# Fitting a helical minibinder to a flavin reductase

The starting design is an 87-residue minibinder that rests mainly through its second and third helices against its target, a flavin reductase family protein from Actinomycetes.

Target sequence: MSATGRTTTSATAPPHHDAPGHAPSADFKDAMAALCSPVTVVTARRADGSPCGVTVSAFASLSLDPPMVTIALDRRSSLLPAVRATGRLGVCLLGADDHQLALTFATSGTDRFAAVRWHHENGLPRLSEAPVWLECEATTLVEGGDHVLVLATVRAAGTRQAPTLAYQNRRFGTHQPLPARPVTARS

Starting binder: KSFIERLSPEEREQLMRFFEEQVREAEEEGLELTEAVLNSLFLGALGQFLYENGLFFDADKYGLGPPDEDFKEAFEVIKEEFYRRRN

Structure prediction before any mutation:
């Protein structure tokens, strides 16, 4: 069962997506699907001490001095109350073998941690298998349409070598380096 | 309509099959199937469903990602059917 036919529909987008002066919703979705993005799970600690997390592809480095990143979260994300209350969040950059973690955290706000390996890292939930960890403090939250952009300083970073998980054209994948050019020997 | 009510019978069966696979893999790894574990496995199945239907990251951006209460309702429906099939 490997073939899933692409359903082409003339389905009408929600009315606000058709506003004059904006790109059609379907065109924007196609353009964003072409973007190759990292796959992260952003975590936080709720007021009751329980962990929460959500898979995010809207993640980028922002600054070296101070070290900063950006993270866009849906306005309805239950992660946002935890971030607003504590000012703290973790970022787990997933590896190529971690695609199941990306699926498990696909939506925000429910407890997903019962069937995954995780631990506390300085009071934040850290997914044990993710090869990259960033301990972050939120400095600024900016409204951006249906999302909130979180600007955060990175207080600690950990990395192990592993192929990263990528998402492009609505498919998980990993980075494949371009072939190395042969080095011409000089003797 | 809630998320589970919007699914066609074919889509609901697809979600059910993903859940059954998640449970099978968890059993092979020796996880006890507590309520909390089943909920986590259901959410993995939901993620797989969104992924296979081209909605993974788009669902959140375009209002297709229901609130947590819709996911709780969907979990209860799928869990009930899962137990029915094992009996």
């Amino acid at each position: 069962m490997s073939a899933t036919g692409r359903t082409t529909t003339s389905a009408t987008a929600p009315p606000h997506h058709d506003a004059p002066g904006h790109a059609p919703s379907a065109d924007f979705k196609d353009a964003m699907a072409a973007l190759c993005s990292p796959v992260t799970v952003v975590t936080a600690r709720r007021a009751d001490g329980s962990p929460c997390g959500v898979t995010v592809s809207a993640f980028a480095s922002l600054s070296l001095d101070p070290p900063m990143v950006t993270i866009a979260l849906d306005r309805r994300s239950s992660l946002l109350p935890a971030v607003r209350a504590t000012g703290r969040l973790g970022v787990c950059l997933l590896g190529a073998d971690d695609h199941q973690l990306a699926l498990t955290f696909a939506t925000s706000g429910t407890d997903r941690f019962a069937a995954v390996r995780w631990h506390h890292e300085n009071g934040l939930p850290r997914l044990s298998e993710a090869p990259v960890w960033l301990e972050c403090e939120a400095t600024t939250l900016v409204e951006g349409g249906d999302h909130v952009l979180v600007l955060a300083t990175v207080r600690a970073a950990g990395t192990r070598q592993a192929p990263t998980l990528a998402y492009q054209n609505r498919r998980f994948g990993t980075h494949q380096p371009l072939p190395a050019r042969p080095v011409t020997a000089r003797s | 309509k809630s998320f589970i009510e919007r699914l066609s019978p074919e889509e609901r069966e697809q979600l059910m099959r993903f859940f059954e696979e998640q449970v099978r893999e968890a059993e092979e790894e020796g996880l006890e199937l507590t309520e909390a574990v089943l909920n986590s496995l259901f959410l993995g199945a939901l993620g797989q469903f969104l992924y296979e239907n081209g909605l993974f990251f788009d669902a959140d951006k375009y209002g297709l990602g229901p609130p947590d209460e819709d996911f709780k309702e969907a979990f209860e429906v799928i869990k009930e059917e899962f137990y029915r099939r094992r009996n």

Binder helix 2 runs from the target's loop around R112 and A115 to the target's L103 and F172. On helix 3, the binder's F56 and F57 meet a surface that includes the target's T55 and Y167. Helices 1 and 4 add a little contact.

All structures and shifts in binding here come from calculation, not experiment. Each round makes a variant of the reference, the best design so far, and compares the two.

## The middle of the interface

What happens when L43E puts glutamate in place of a binder leucine lying against the target's R112? Computed binding drops steeply, and the start remains the reference. The variant has no reliable bound pose. An acid beside an arginine might suggest a salt bridge, but the cost of stripping water from the carboxylate may outweigh any pairing.

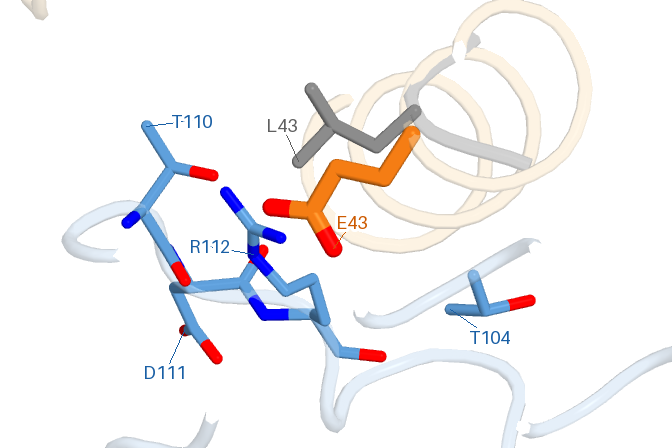
L43E laid onto the earlier pose near the target's R112, with the old side chain gray, the new one orange and target residues blue. The close-ups each come from a single predicted structure, whose polar contacts are dashed; some don't hold up in repeat predictions, and the text doesn't count them.

How does D60L fare, replacing a helix 3 aspartate that sits close to the target's D74? Computed binding rises sharply, and this becomes the reference. The leucine settles against the target's T55, S57 and Y167. It probably both relieves repulsion between negative charges and covers an uncharged patch with a nonpolar side chain.

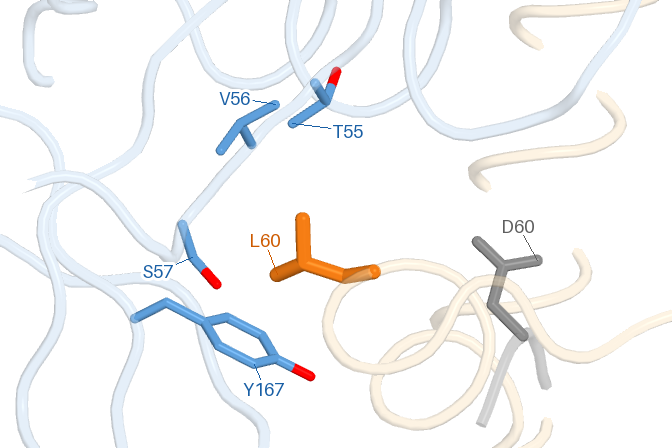
D60L beside the target's T55, V56, S57 and Y167, with the old binder laid onto the new pose.

What about Y51M? This helix 2 tyrosine touches the target's L103, R171 and F172, and hydrogen-bonds to the backbone of F172. The calculation strongly disfavors the change, so tyrosine stays. The variant cannot be placed with confidence, plausibly because methionine offers neither a flat ring nor a hydroxyl.

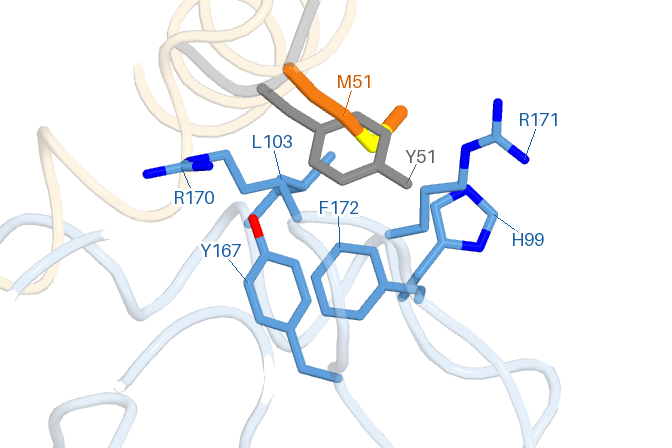
Y51M among the target's L103, R171 and F172.

What do F57E and D68K do together? In the reference, the binder's F57 contacts the target's K29, M32, A33, Y167 and R170, while D68 on helix 4 hydrogen-bonds to the target's S108. Computed binding goes up, and both changes are kept. The new glutamate forms a salt bridge with the target's R170, whereas the lysine only grazes S108. The salt bridge is a tempting explanation, but neither change is tested alone.

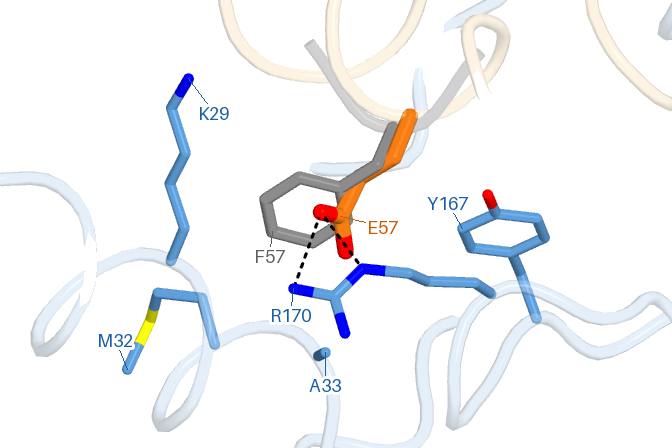
F57E with the target's K29, M32, Y167 and R170.

How does L43S compare, with the binder's leucine now lying against the target's G109 and R112? The calculation favors it, and serine joins the reference. It touches the target's T104, and its backbone hydrogen-bonds to the target's T107. A small, neutral residue may let helix 2 settle against this loop in a way that neither leucine nor glutamate allows.

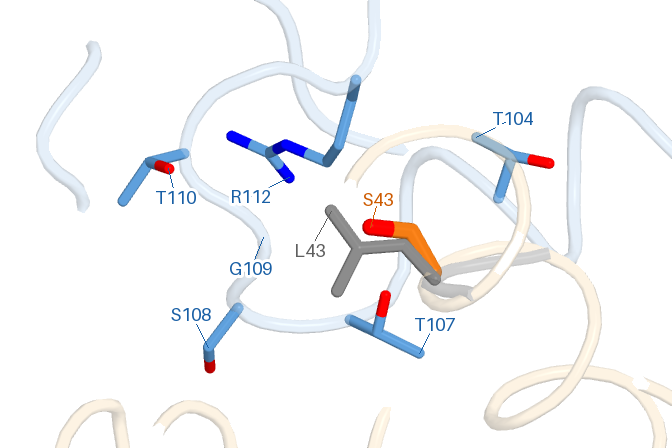
L43S near the target's T104, T107, G109 and R112.

What comes of L60F, which puts a ring where the binder's leucine meets the target's T55, S57 and Y167? Computed binding goes down, and leucine stays. Phenylalanine keeps those neighbors and adds the target's V56, but the binder's E57 loses a backbone hydrogen bond to Y167. The larger side chain may nudge helix 3 out of position.

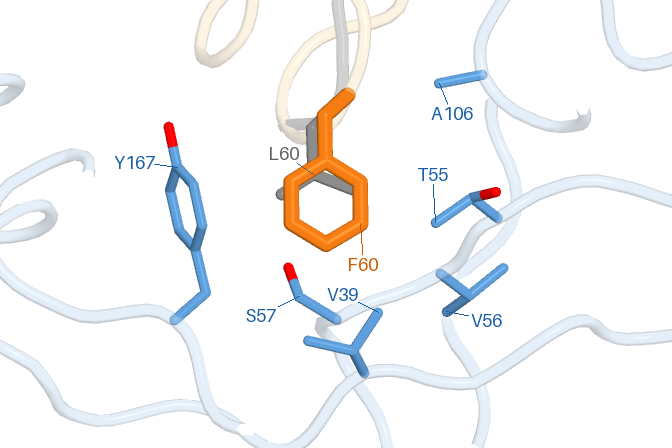
L60F against the target's T55, V56, S57 and Y167.

## An outer loop and the start of helix 2

Does R6D matter, reversing the charge of a binder loop residue with no lasting target contact? The calculation disfavors it, so arginine is retained. Aspartate makes no steady contact either, and the contacts do not explain the result.

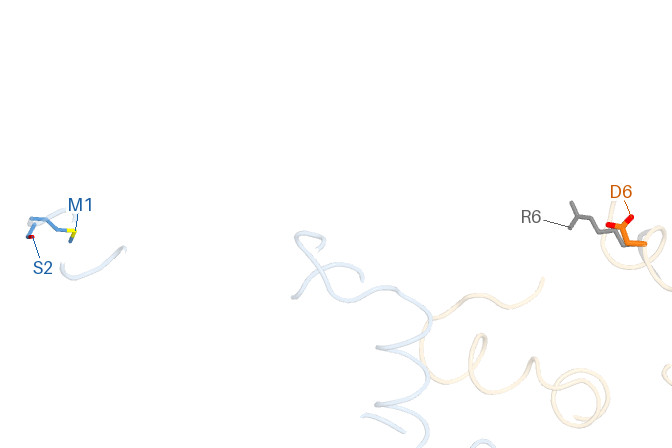
R6D with the target's M1 and S2.

What does S40K do? The binder's serine lies against the target's R112, A114 and A115, hydrogen-bonding to the backbone of R112 and A115. Computed binding holds about level, and the reference stands. Lysine gives up those bonds but reaches the target's T104 and V116, so gains and losses may cancel.

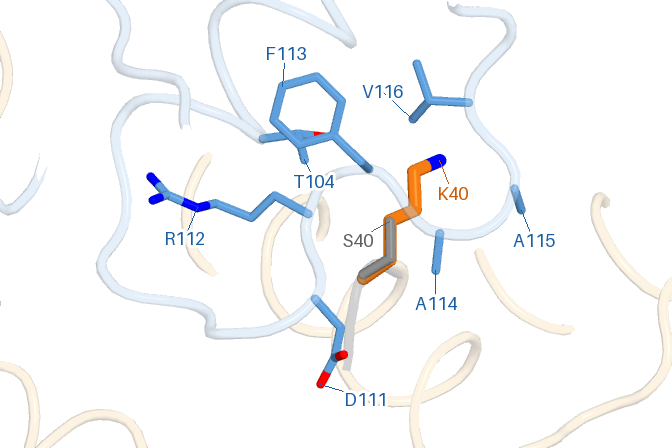
S40K beside the target's T104, R112, A114 and V116.

And A36E, at a binder alanine touching the target's D111? The calculation shows no real preference, and alanine stays. Glutamate touches the same residue, perhaps turning its charge toward water and away from the target's acid.

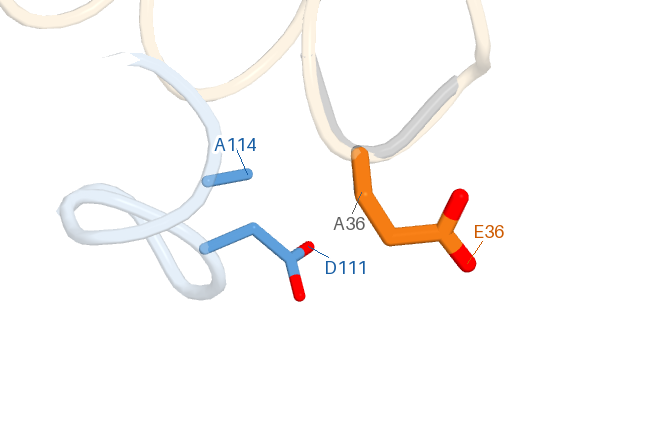
A36E next to the target's D111 and A114.

## The contact faces of helices 2 and 3

How does the patch formed by the target's T55, S57 and Y167 respond when L60R replaces the binder leucine covering it? Computed binding falls a long way, and the change is dropped. Of those partners arginine keeps only T55, and the binder's E57 and K61 lose hydrogen bonds to the target. Taken with aspartate and phenylalanine, this suggests a site suited to an uncharged side chain of moderate size.

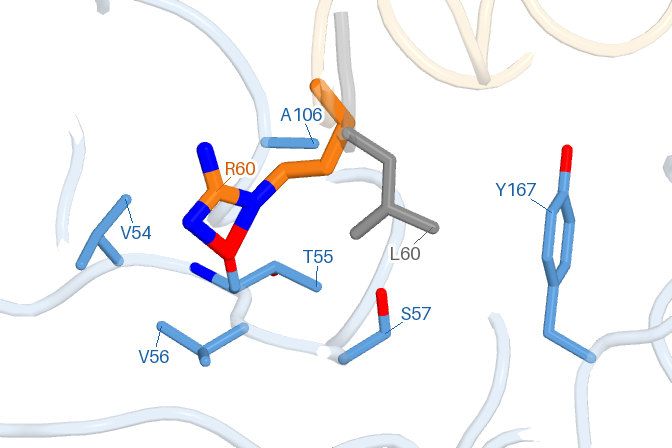
L60R with the target's T55, S57 and Y167.

What follows from pairing N39L with G47I on helix 2? The asparagine hydrogen-bonds to the target's T110 and D111, largely through their backbone, and the glycine just brushes the target's L103 and T107. The pair is heavily disfavored by the calculation, and neither is kept. No dependable pose emerges. Leucine cannot make the amide's hydrogen bonds, and isoleucine may crowd a close approach, but their effects cannot be separated.

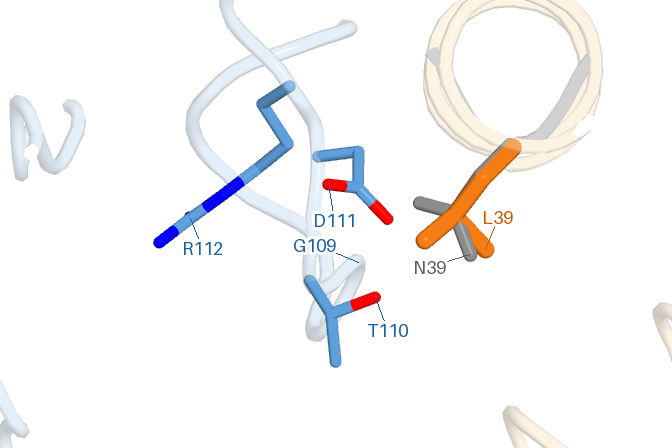
N39L laid onto the earlier pose, beside the target's loop from G109 to R112.

## Around the rim

What is the effect of Q22T, where a helix 1 glutamine now only skims the target's Q100? Computed binding is essentially unchanged, and so the reference stays. Threonine finds no regular partner, which suggests that the glutamine's contact contributes little.

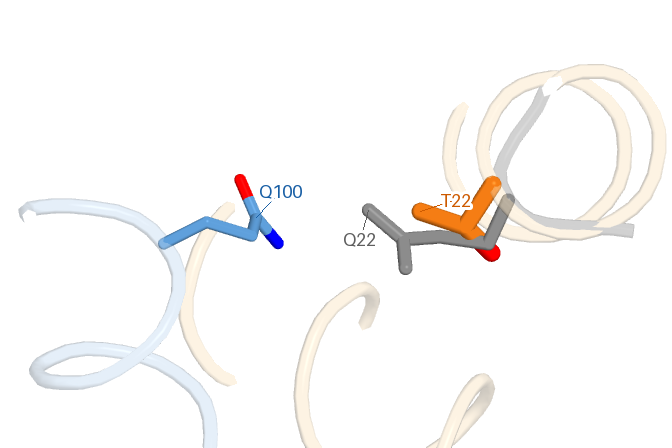
Q22T near the target's Q100.

How about F49V, shrinking a helix 2 phenylalanine that rests on the target's A3? This lowers computed binding, and the ring is retained. Valine has no stable contact with the target, so lost nonpolar packing is a likely cause.

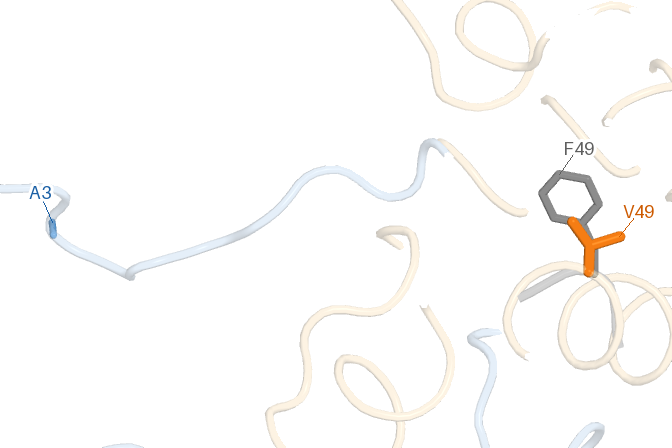
F49V with the target's A3.

Where do Q22S and D58Y lead together? The binder's Q22 lightly touches the target's Q100, and D58 on helix 3 forms a salt bridge with the target's K29. Computed binding declines, and both changes are set aside. Serine makes no steady contact, while tyrosine leans on K29 without pairing its charge. Since threonine is tolerated at position 22, the lost salt bridge is the likelier cause, though this round does not isolate it.

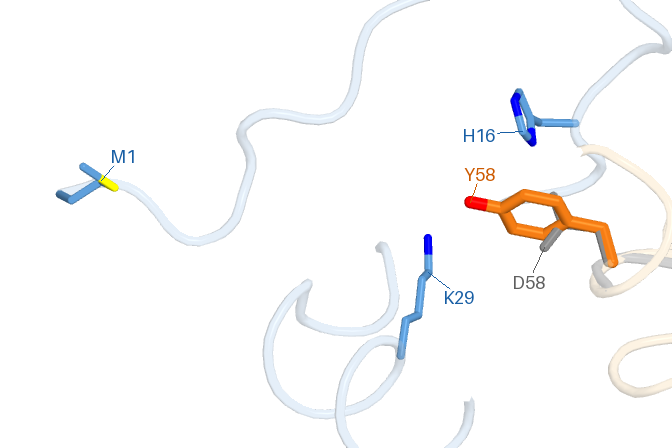
D58Y with the target's M1, H16 and K29.

What does R6W bring, placing a large aromatic where the binder's loop arginine has no consistent partner? Computed binding stays about the same, and the reference is kept. Tryptophan also makes no lasting contact. Position 6 may be more sensitive to negative charge than to size, but the contacts offer no reason why.

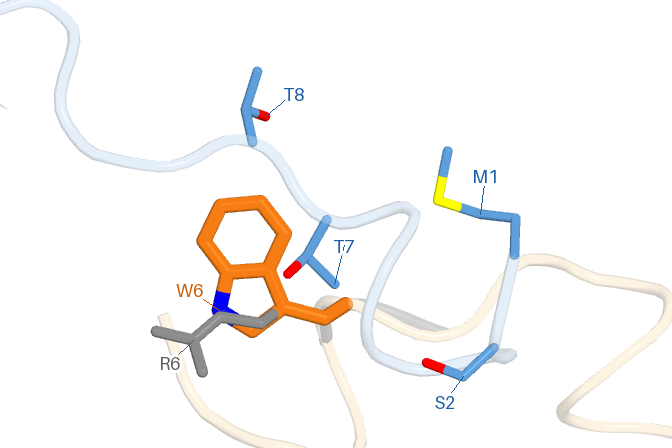
R6W with the target's M1, S2, T7 and T8.

## What this target wants

The best design of the series carries L43S, F57E, D60L and D68K. Its computed binding is far above that of the start, and its interface is predicted with confidence.

Final binder: KSFIERLSPEEREQLMRFFEEQVREAEEEGLELTEAVLNSLFSGALGQFLYENGLFEDALKYGLGPPKEDFKEAFEVIKEEFYRRRN

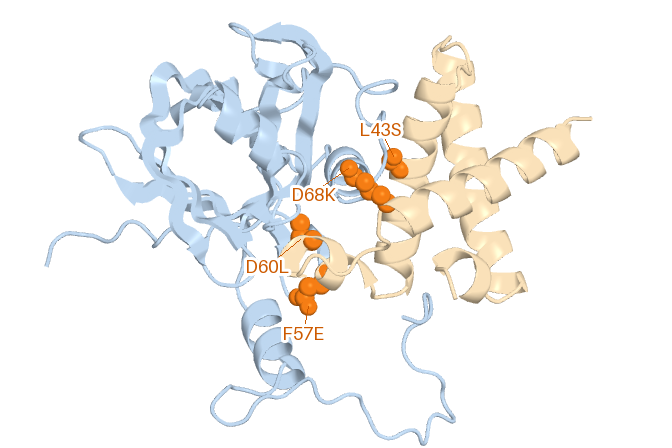
The final complex, with the target pale blue, the binder pale orange and the side chains that differ from the start as orange spheres.

The predictions favor a medium-sized nonpolar side chain at binder position 60, against the target's T55, S57 and Y167. Leucine ranks above phenylalanine and far above aspartate or arginine. They also favor tyrosine at 51, with its ring and its hydrogen bond to the target's F172, a small neutral residue at 43, and phenylalanine over valine at 49.

Evidence from paired changes is less direct. It supports acids at binder positions 57 and 58, facing the target's R170 and K29, along with a hydrogen-bonding asparagine at 39 and glycine at 47. Lysine at 68 is carried along with no known effect of its own. The binder's F56 sits centrally against the target's L103, Y167 and F172, but is never varied.

Binder positions 22, 36 and 40 tolerate the single changes tried, without predicted gain. The calculation argues against an acid at 6 and, most strongly, against charge at 60, glutamate at 43, methionine at 51 and the combination of N39L with G47I.